Engineer: How does an antibody grip a site made mostly of strands, where greasy side chains lie among lysines and polar groups? The target is exodeoxyribonuclease III from Pseudocrenilabrinae, possibly just one domain, and the binder is an Fv.

Target: HGVKPVCFNNLSIMSWNVKGLNNSIKKNKILSFIKSKKCDIAFVQETHLLPQDSQKLCMGWVGYVGAASGTSKSRGVATLIGKHLQFKCIQKSKDDAGRMMLMLCEIQGKTVILANVYDECPYRPFSRSSMGSTKSFPERLYNTVRLF

Starting binder: VH: DVQLQESGPSLVKPSQTLSLTCSVTGDSISSNIWSWIRKFPGNRLEYMGYVFAEGIAFYNPSLKSRISITRDTSKNQYYLDLNSVTTEDTATYYCANYPLAYWGQGTLVTVSA VL: DIVLTQSPATLSVTPGNSVSLSCRASQSVDKLLHWYQQKSHESPRLLIKAATYRDSGIPSRFSGSGSGTDFTLSINSVETEDFGMYFCQQSEDDNPTFGGGTKLEIK

Computed backbone of the complex, before any changes:
Amino acid sequence: HGVKPVCFNNLSIMSWNVKGLNNSIKKNKILSFIKSKKCDIAFVQETHLLPQDSQKLCMGWVGYVGAASGTSKSRGVATLIGKHLQFKCIQKSKDDAGRMMLMLCEIQGKTVILANVYDECPYRPFSRSSMGSTKSFPERLYNTVRLF
Amino acid sequence: DVQLQESGPSLVKPSQTLSLTCSVTGDSISSNIWSWIRKFPGNRLEYMGYVFAEGIAFYNPSLKSRISITRDTSKNQYYLDLNSVTTEDTATYYCANYPLAYWGQGTLVTVSA
Amino acid sequence: DIVLTQSPATLSVTPGNSVSLSCRASQSVDKLLHWYQQKSHESPRLLIKAATYRDSGIPSRFSGSGSGTDFTLSINSVETEDFGMYFCQQSEDDNPTFGGGTKLEIK
Repeated sequence: HGVKPVCFNNLSIMSWNVKGLNNSIKKNKILSFIKSKKCDIAFVQETHLLPQDSQKLCMGWVGYVGAASGTSKSRGVATLIGKHLQFKCIQKSKDDAGRMMLMLCEIQGKTVILANVYDECPYRPFSRSSMGSTKSFPERLYNTVRLF
Repeated sequence: DVQLQESGPSLVKPSQTLSLTCSVTGDSISSNIWSWIRKFPGNRLEYMGYVFAEGIAFYNPSLKSRISITRDTSKNQYYLDLNSVTTEDTATYYCANYPLAYWGQGTLVTVSA
Repeated sequence: DIVLTQSPATLSVTPGNSVSLSCRASQSVDKLLHWYQQKSHESPRLLIKAATYRDSGIPSRFSGSGSGTDFTLSINSVETEDFGMYFCQQSEDDNPTFGGGTKLEIK
């Protein structure tokens, strides 16, 4: 059975710092709340989940989970993708501390970057040129969807 | 159609910095992921690293102390800098639009005294 | 690092016959496994993305299968233009890696 495509212009996206998901009752309440808001994509921060436990978030409305884990007591991000979306993951990029998950994806046939960032440590890349470069640097990376 | 073209020196001396430019036409580098890959003699491919549109770069751990990948969106170009090269860095260097199928034609860089 | 082991290293085939190329990952890469062809003096060409999806313009005789750690590229009825190197590549984490390659050559 095929899933009807959701129009890309109508995607509902949510970001939420949940401060721990190790409790199964809290986990179910959070997933149900996100579903009640009819979110297609959710960025969740401070999961406190180890890698195998992060994948257990793939339940109910959730068809795909992209996660970067911290410890069982700190950090961790998880990007939750609704199972009704036409979705392919092409590349996952994450930090080892569980502060950032970047996904290059195709959603409804369009190439999209999904960024999920725990806003504790801003990311500041450097330019190629020497100290005299006029290139700007981003001060912070925030949760975002980048269309292509 | 997206097209990528590598440019830079074909010969670099040991201990110097190898600097290459990838010029992109047909799409903006402010989108997607942009990569550097190299092919050693003997048909071994190595993924060197990649940069997101925001300038966030990820590097092969074996190169992390020596590599920098940057971009200039106003010129629609991105760059490879590999410091402190040795003869073991002799390879054909490719830029590519990872992993969506656009590759440059490659440029052979020889590291020789 | 996620190690991708391709087998066989060389595969000799008569045009018209079918072949399968194997790629095994040292740990699960889910479906984030891609296949490339590289002919002599050419740049690599993407064949299959995300384990099973042919890239635009790739002939239907190429197909991919697998998930997790075991992946296969199949070429049904090999043509003379198919000879060359084949590489798998994973993108499950922030350090993408290539397999060592399989050389497909005329028998």

Analyst: It has to cover the greasy parts while offering partners to the polar ones. Every structure and outcome here is computed, with no binding measurements behind it. Numbering runs sequentially along each chain. Binder residues carry VH or VL, and the rest are the target's.

Engineer: If we swap VL aspartate 30 to glutamate, should we expect an improvement on the starting design?

Analyst: Yes, better binding is expected. VL Asp30 only grazes Tyr64, whereas glutamate rests against it, hydrogen-bonds to it and forms a salt bridge with Lys92. The extra methylene probably brings the same charge within reach of both. This mutant becomes the incumbent, our best design so far.

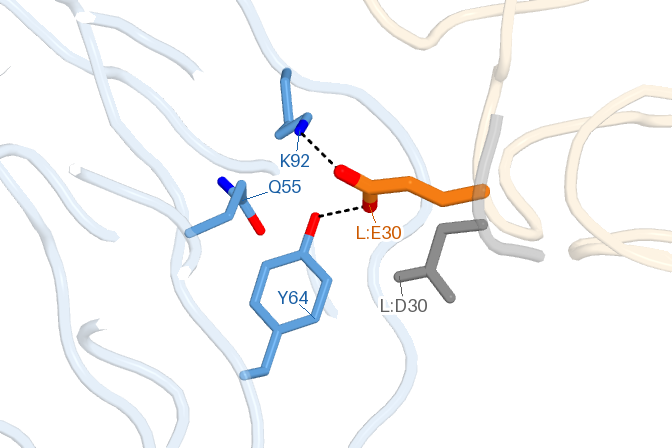
VL aspartate 30 to glutamate beside Tyr64 and Lys92, with the old side chain gray, the new one orange and target residues blue. Throughout, dashed lines are the polar contacts of just the one model drawn; the text follows the consensus of the predictions, so the two can differ.

Engineer: After VH phenylalanine 52 to tryptophan, how well does it bind?

Analyst: Probably about as well as before. Tryptophan keeps phenylalanine's contacts with Ser93, Leu102 and Ile113, adds Gln91, Met103 and Leu104, and hydrogen-bonds to Ser93. VL Asp94 also engages Lys94. But VH Tyr50 loses its packing on Ser93, VH Phe58 leaves Met100, and VL Ser91 loses a backbone hydrogen bond to Gln91. Gains and losses may cancel, and the incumbent stays.

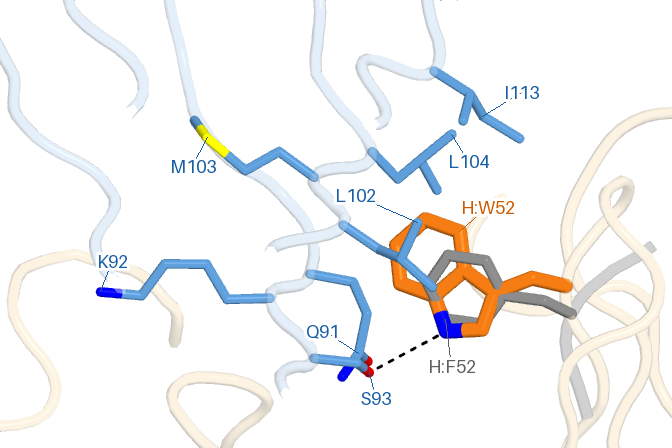
VH phenylalanine 52 to tryptophan among Gln91, Ser93, Leu102, Leu104 and Ile113.

Engineer: Where does VH phenylalanine 58 to glutamate rank against the incumbent?

Analyst: Far below it in predicted binding. The ring in CDR-H2 lies against Ser93, Met100 and Leu102, while the mutant cannot be placed on the target with confidence. Trading an aromatic face for a charge is probably costly on so greasy a patch.

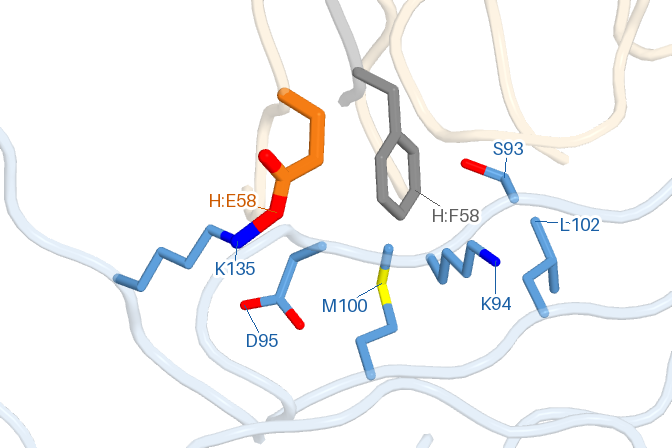
VH phenylalanine 58 to glutamate near Ser93, Met100 and Leu102.

Engineer: Should we expect VH glycine 55 to leucine to help?

Analyst: No, expect a steep decline. VH Gly55 only brushes Lys135, and leucine leaves no reliable binding arrangement, so contacts explain little. The loop may need a backbone shape that favors glycine, or lack room for a side chain.

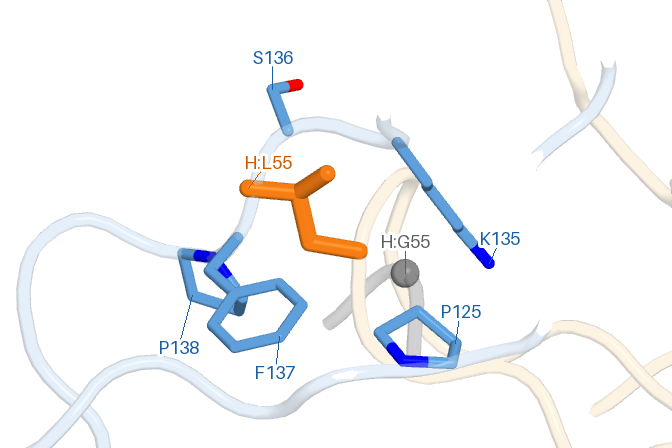
VH glycine 55 to leucine, laid onto the earlier design's pose, near Lys135, Phe137 and Pro138.

Engineer: How does it bind after VL leucine 32 to glycine?

Analyst: Probably far less well. This CDR-L1 leucine lies along Cys89, Ile90, Gln91 and Lys92. Glycine hardly reaches Gln91, and the binder sits differently. The leucine's fit against that strand seems to help seat the antibody.

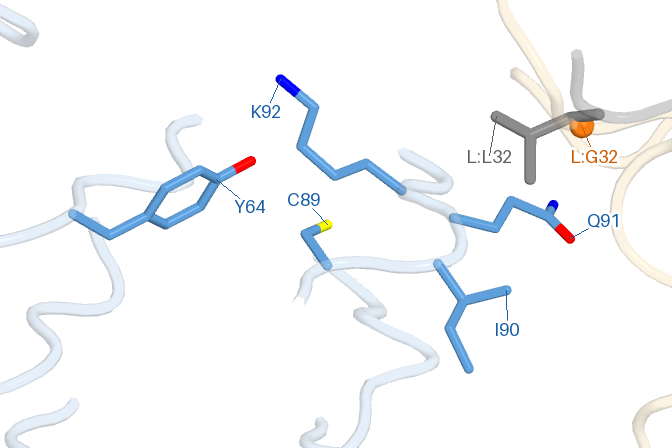
VL leucine 32 to glycine along the strand from Cys89 to Lys92.

Engineer: How should VH glutamate 54 to glycine rank?

Analyst: Level with the incumbent, by prediction. Glutamate touches Leu141 and forms a salt bridge with Arg146, while glycine makes no lasting contact. The binder shifts, and VL Ser91 loses its backbone bond to Gln91. The bridge apparently adds little, perhaps because water competes for both charges. We keep glutamate.

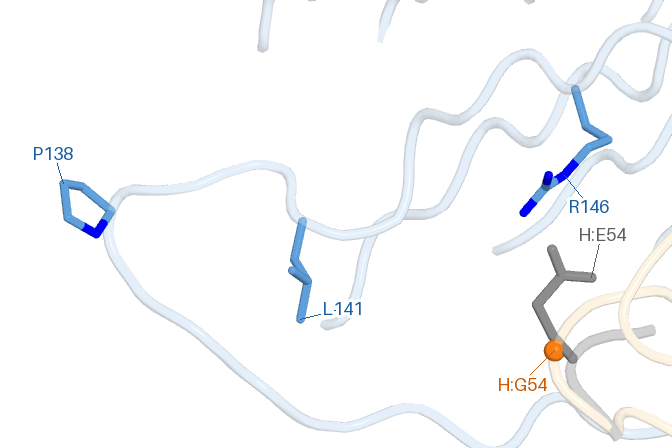
VH glutamate 54 to glycine near Leu141 and Arg146.

Engineer: If we swap VL aspartate 94 to serine, should the binder improve?

Analyst: Yes, improvement is expected. The CDR-L3 aspartate only skims Lys92, Ser93 and Lys94. Serine hydrogen-bonds to the Lys94 backbone, although VL Ser91 loses its backbone bond to Gln91. A small neutral group may settle against the strand more easily than a carboxylate, which holds tightly to water. The new incumbent carries VL Glu30 and VL Ser94.

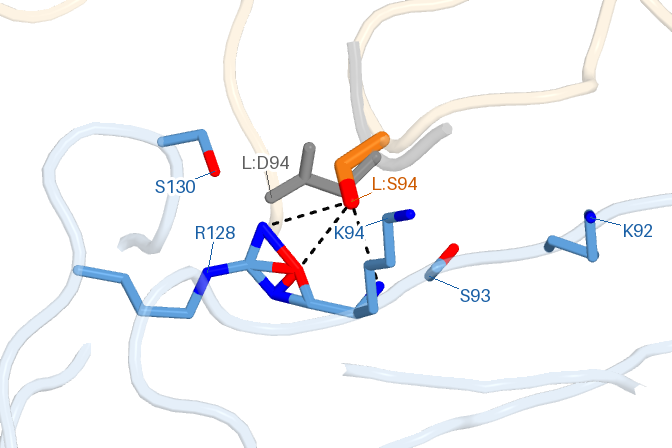
VL aspartate 94 to serine beside Lys92, Ser93 and Lys94.

Engineer: What happens to binding after VH isoleucine 56 to proline?

Analyst: It probably stays about the same. Isoleucine touches Met100 and Leu141, proline touches Met100 and Leu102, and the VL Ser91 bond to Gln91 returns. One nonpolar contact seems to replace another, and the incumbent stands.

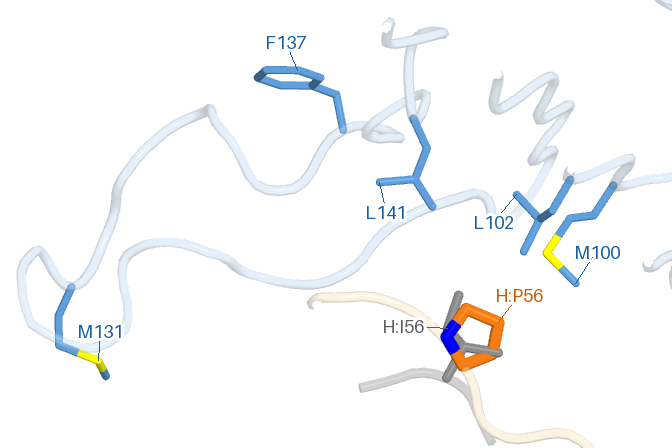
VH isoleucine 56 to proline near Met100, Leu102 and Leu141.

Engineer: And where does VL alanine 50 to aspartate rank?

Analyst: Below the incumbent in predicted binding. This CDR-L2 alanine sits against Lys88, but aspartate only grazes Lys88, Cys89 and Ile90. VL His34 loses its hydrogen bond to the Ile90 backbone, VH Pro99 leaves Ile90, and VL Leu32 leaves Gln91. VH Ile56 gains contacts and VL Ser91 regains its Gln91 bond, without making up the difference. Despite the nearby lysine, a larger, charged group seems to unsettle the fit around Ile90.

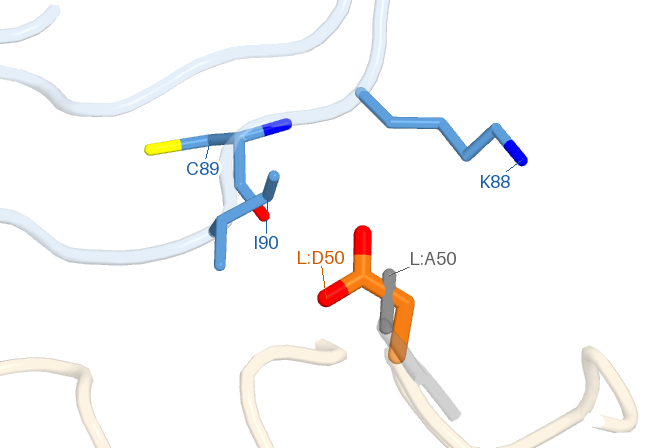
VL alanine 50 to aspartate beside Lys88, Cys89 and Ile90.

Engineer: Would we expect a gain from VL glutamate 92 to tyrosine?

Analyst: No, expect no meaningful change. Both side chains lie against Lys92, but only glutamate forms a salt bridge with it. Either the bridge is worth little or the ring's contact compensates. Glutamate stays.

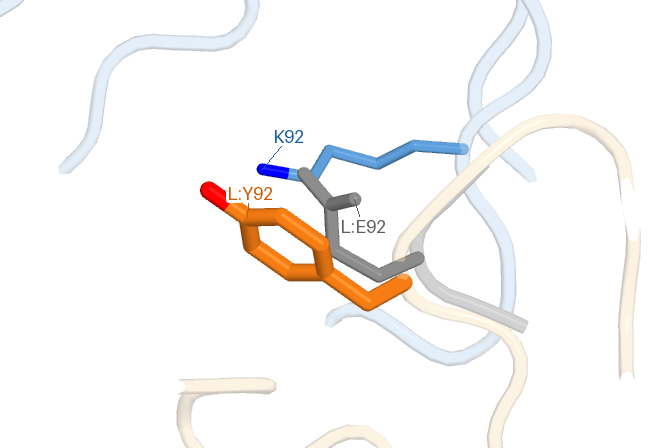
VL glutamate 92 to tyrosine beside the target's Lys92.

Engineer: How well does it bind with VH phenylalanine 52 to methionine?

Analyst: Probably as well as the incumbent, which we keep. Methionine holds Leu102 and Ile113 but lets go of Ser93. Elsewhere, VL Glu92 gains a salt bridge with Lys94, and VL Leu32 loses Gln91. Covering the greasy pair may matter more than having a ring.

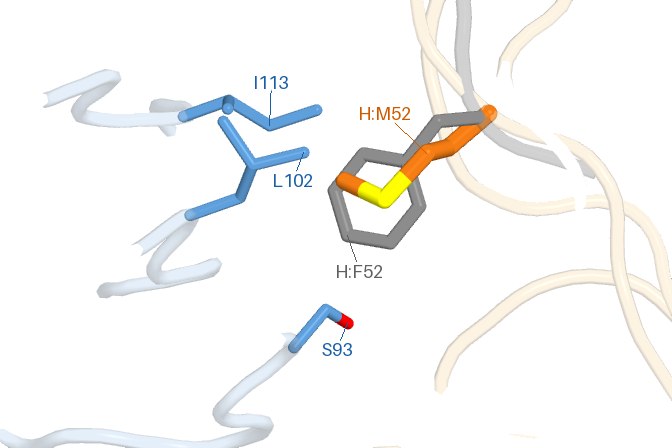
VH phenylalanine 52 to methionine near Ser93, Leu102 and Ile113.

Engineer: How should we rank VL leucine 32 to proline?

Analyst: Below the incumbent, the prediction says. Proline keeps Cys89 and Ile90 but misses Gln91 and Lys92. VL Glu30 loses its Lys92 salt bridge, and its hydrogen bond to Tyr64 gives way to one involving backbone. New bonds from VH Tyr98 and VL Ser91 to Gln91 do not offset this. Proline may be too short, and may also reshape the loop.

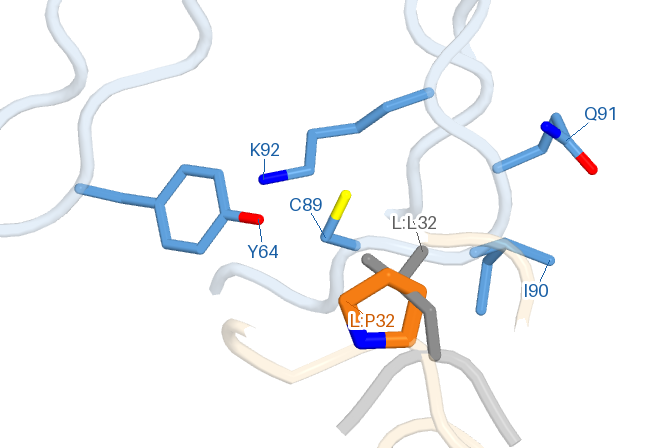
VL leucine 32 to proline near Tyr64 and the strand from Cys89 to Lys92.

Engineer: If we introduce VH alanine 53 to proline, should we expect better binding?

Analyst: No, expect much the same. Alanine has no persistent contact, while proline meets Ile113 and Arg146, and VH Tyr98 gains a hydrogen bond to Gln91. Why these additions bring no gain is unclear. The incumbent is unchanged.

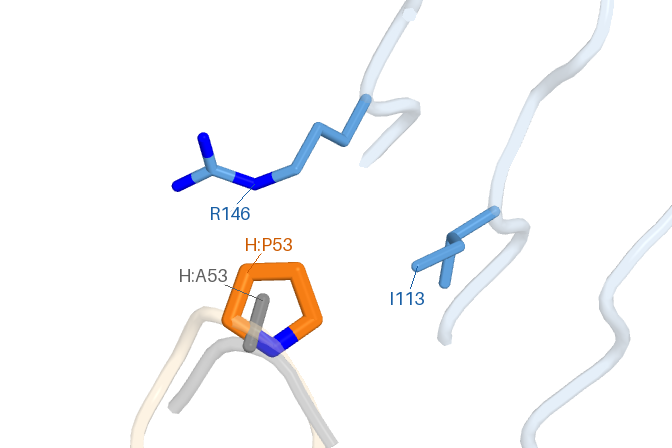
VH alanine 53 to proline beside Ile113 and Arg146.

Engineer: With VL Ser94 now in place, how does it bind after VH phenylalanine 52 to tryptophan?

Analyst: Again, probably about as well as before. Tryptophan adds Gln91, Met103, Leu104 and a Ser93 hydrogen bond to phenylalanine's contacts, and the binder shifts. The position seems to accept various large nonpolar side chains without rewarding extra bulk, so phenylalanine remains.

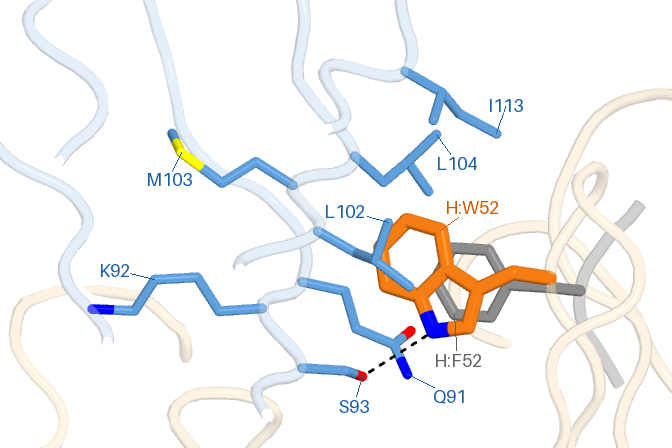
VH phenylalanine 52 to tryptophan among Ser93, Leu102, Met103, Leu104 and Ile113.

Engineer: Where does VL leucine 32 to tryptophan rank?

Analyst: Below the incumbent in predicted binding. Tryptophan touches the same stretch as leucine, Cys89 through Lys92, but the binder adopts a different pose. Since glycine and proline also fall short, leucine's particular size and shape probably matter.

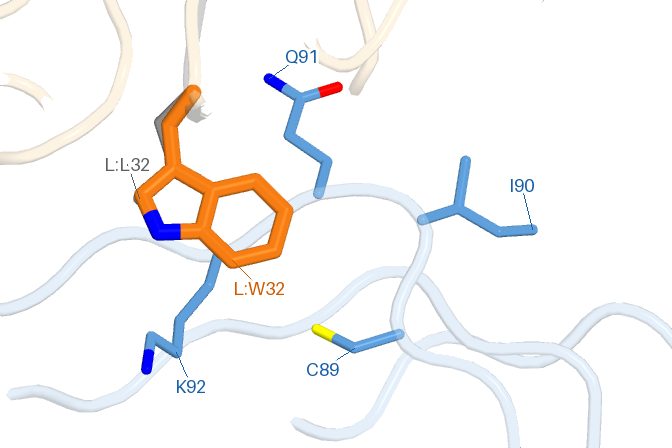
VL leucine 32 to tryptophan along Cys89 to Lys92, with the old binder laid onto the new pose.

Engineer: Which design comes out best overall?

Analyst: The one with VL aspartate 30 to glutamate and VL aspartate 94 to serine. It is predicted to bind far better than the start, and its interface is modelled with confidence.

Final binder: VH: DVQLQESGPSLVKPSQTLSLTCSVTGDSISSNIWSWIRKFPGNRLEYMGYVFAEGIAFYNPSLKSRISITRDTSKNQYYLDLNSVTTEDTATYYCANYPLAYWGQGTLVTVSA VL: DIVLTQSPATLSVTPGNSVSLSCRASQSVEKLLHWYQQKSHESPRLLIKAATYRDSGIPSRFSGSGSGTDFTLSINSVETEDFGMYFCQQSEDSNPTFGGGTKLEIK

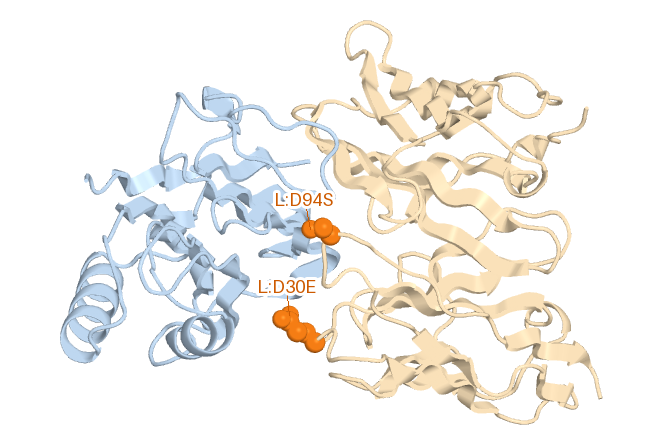
The whole final complex, with the target pale blue, the binder pale orange and the side chains that differ from the start as orange spheres.

Engineer: So what does this target want from a binder?

Analyst: Along the strand from Lys88 to Lys94, the predictions favor a close fit: leucine at VL 32, a small alanine at VL 50, and backbone hydrogen bonds from VL His34, VL Ser91 and VL Ser94. At VL 30, they favor an acid long enough to reach Tyr64 and Lys92.

Over Met100, Leu102 and Ile113, they favor nonpolar cover from CDR-H2, with phenylalanine at VH 58 and phenylalanine, methionine or tryptophan at VH 52. The salt bridges from VH Glu54 and VL Glu92 each look dispensable.

They argue against acids at VH 58 and VL 50, leucine in place of VH Gly55, and shrinking or enlarging VL Leu32. Extra contacts alone do not assure better predicted binding.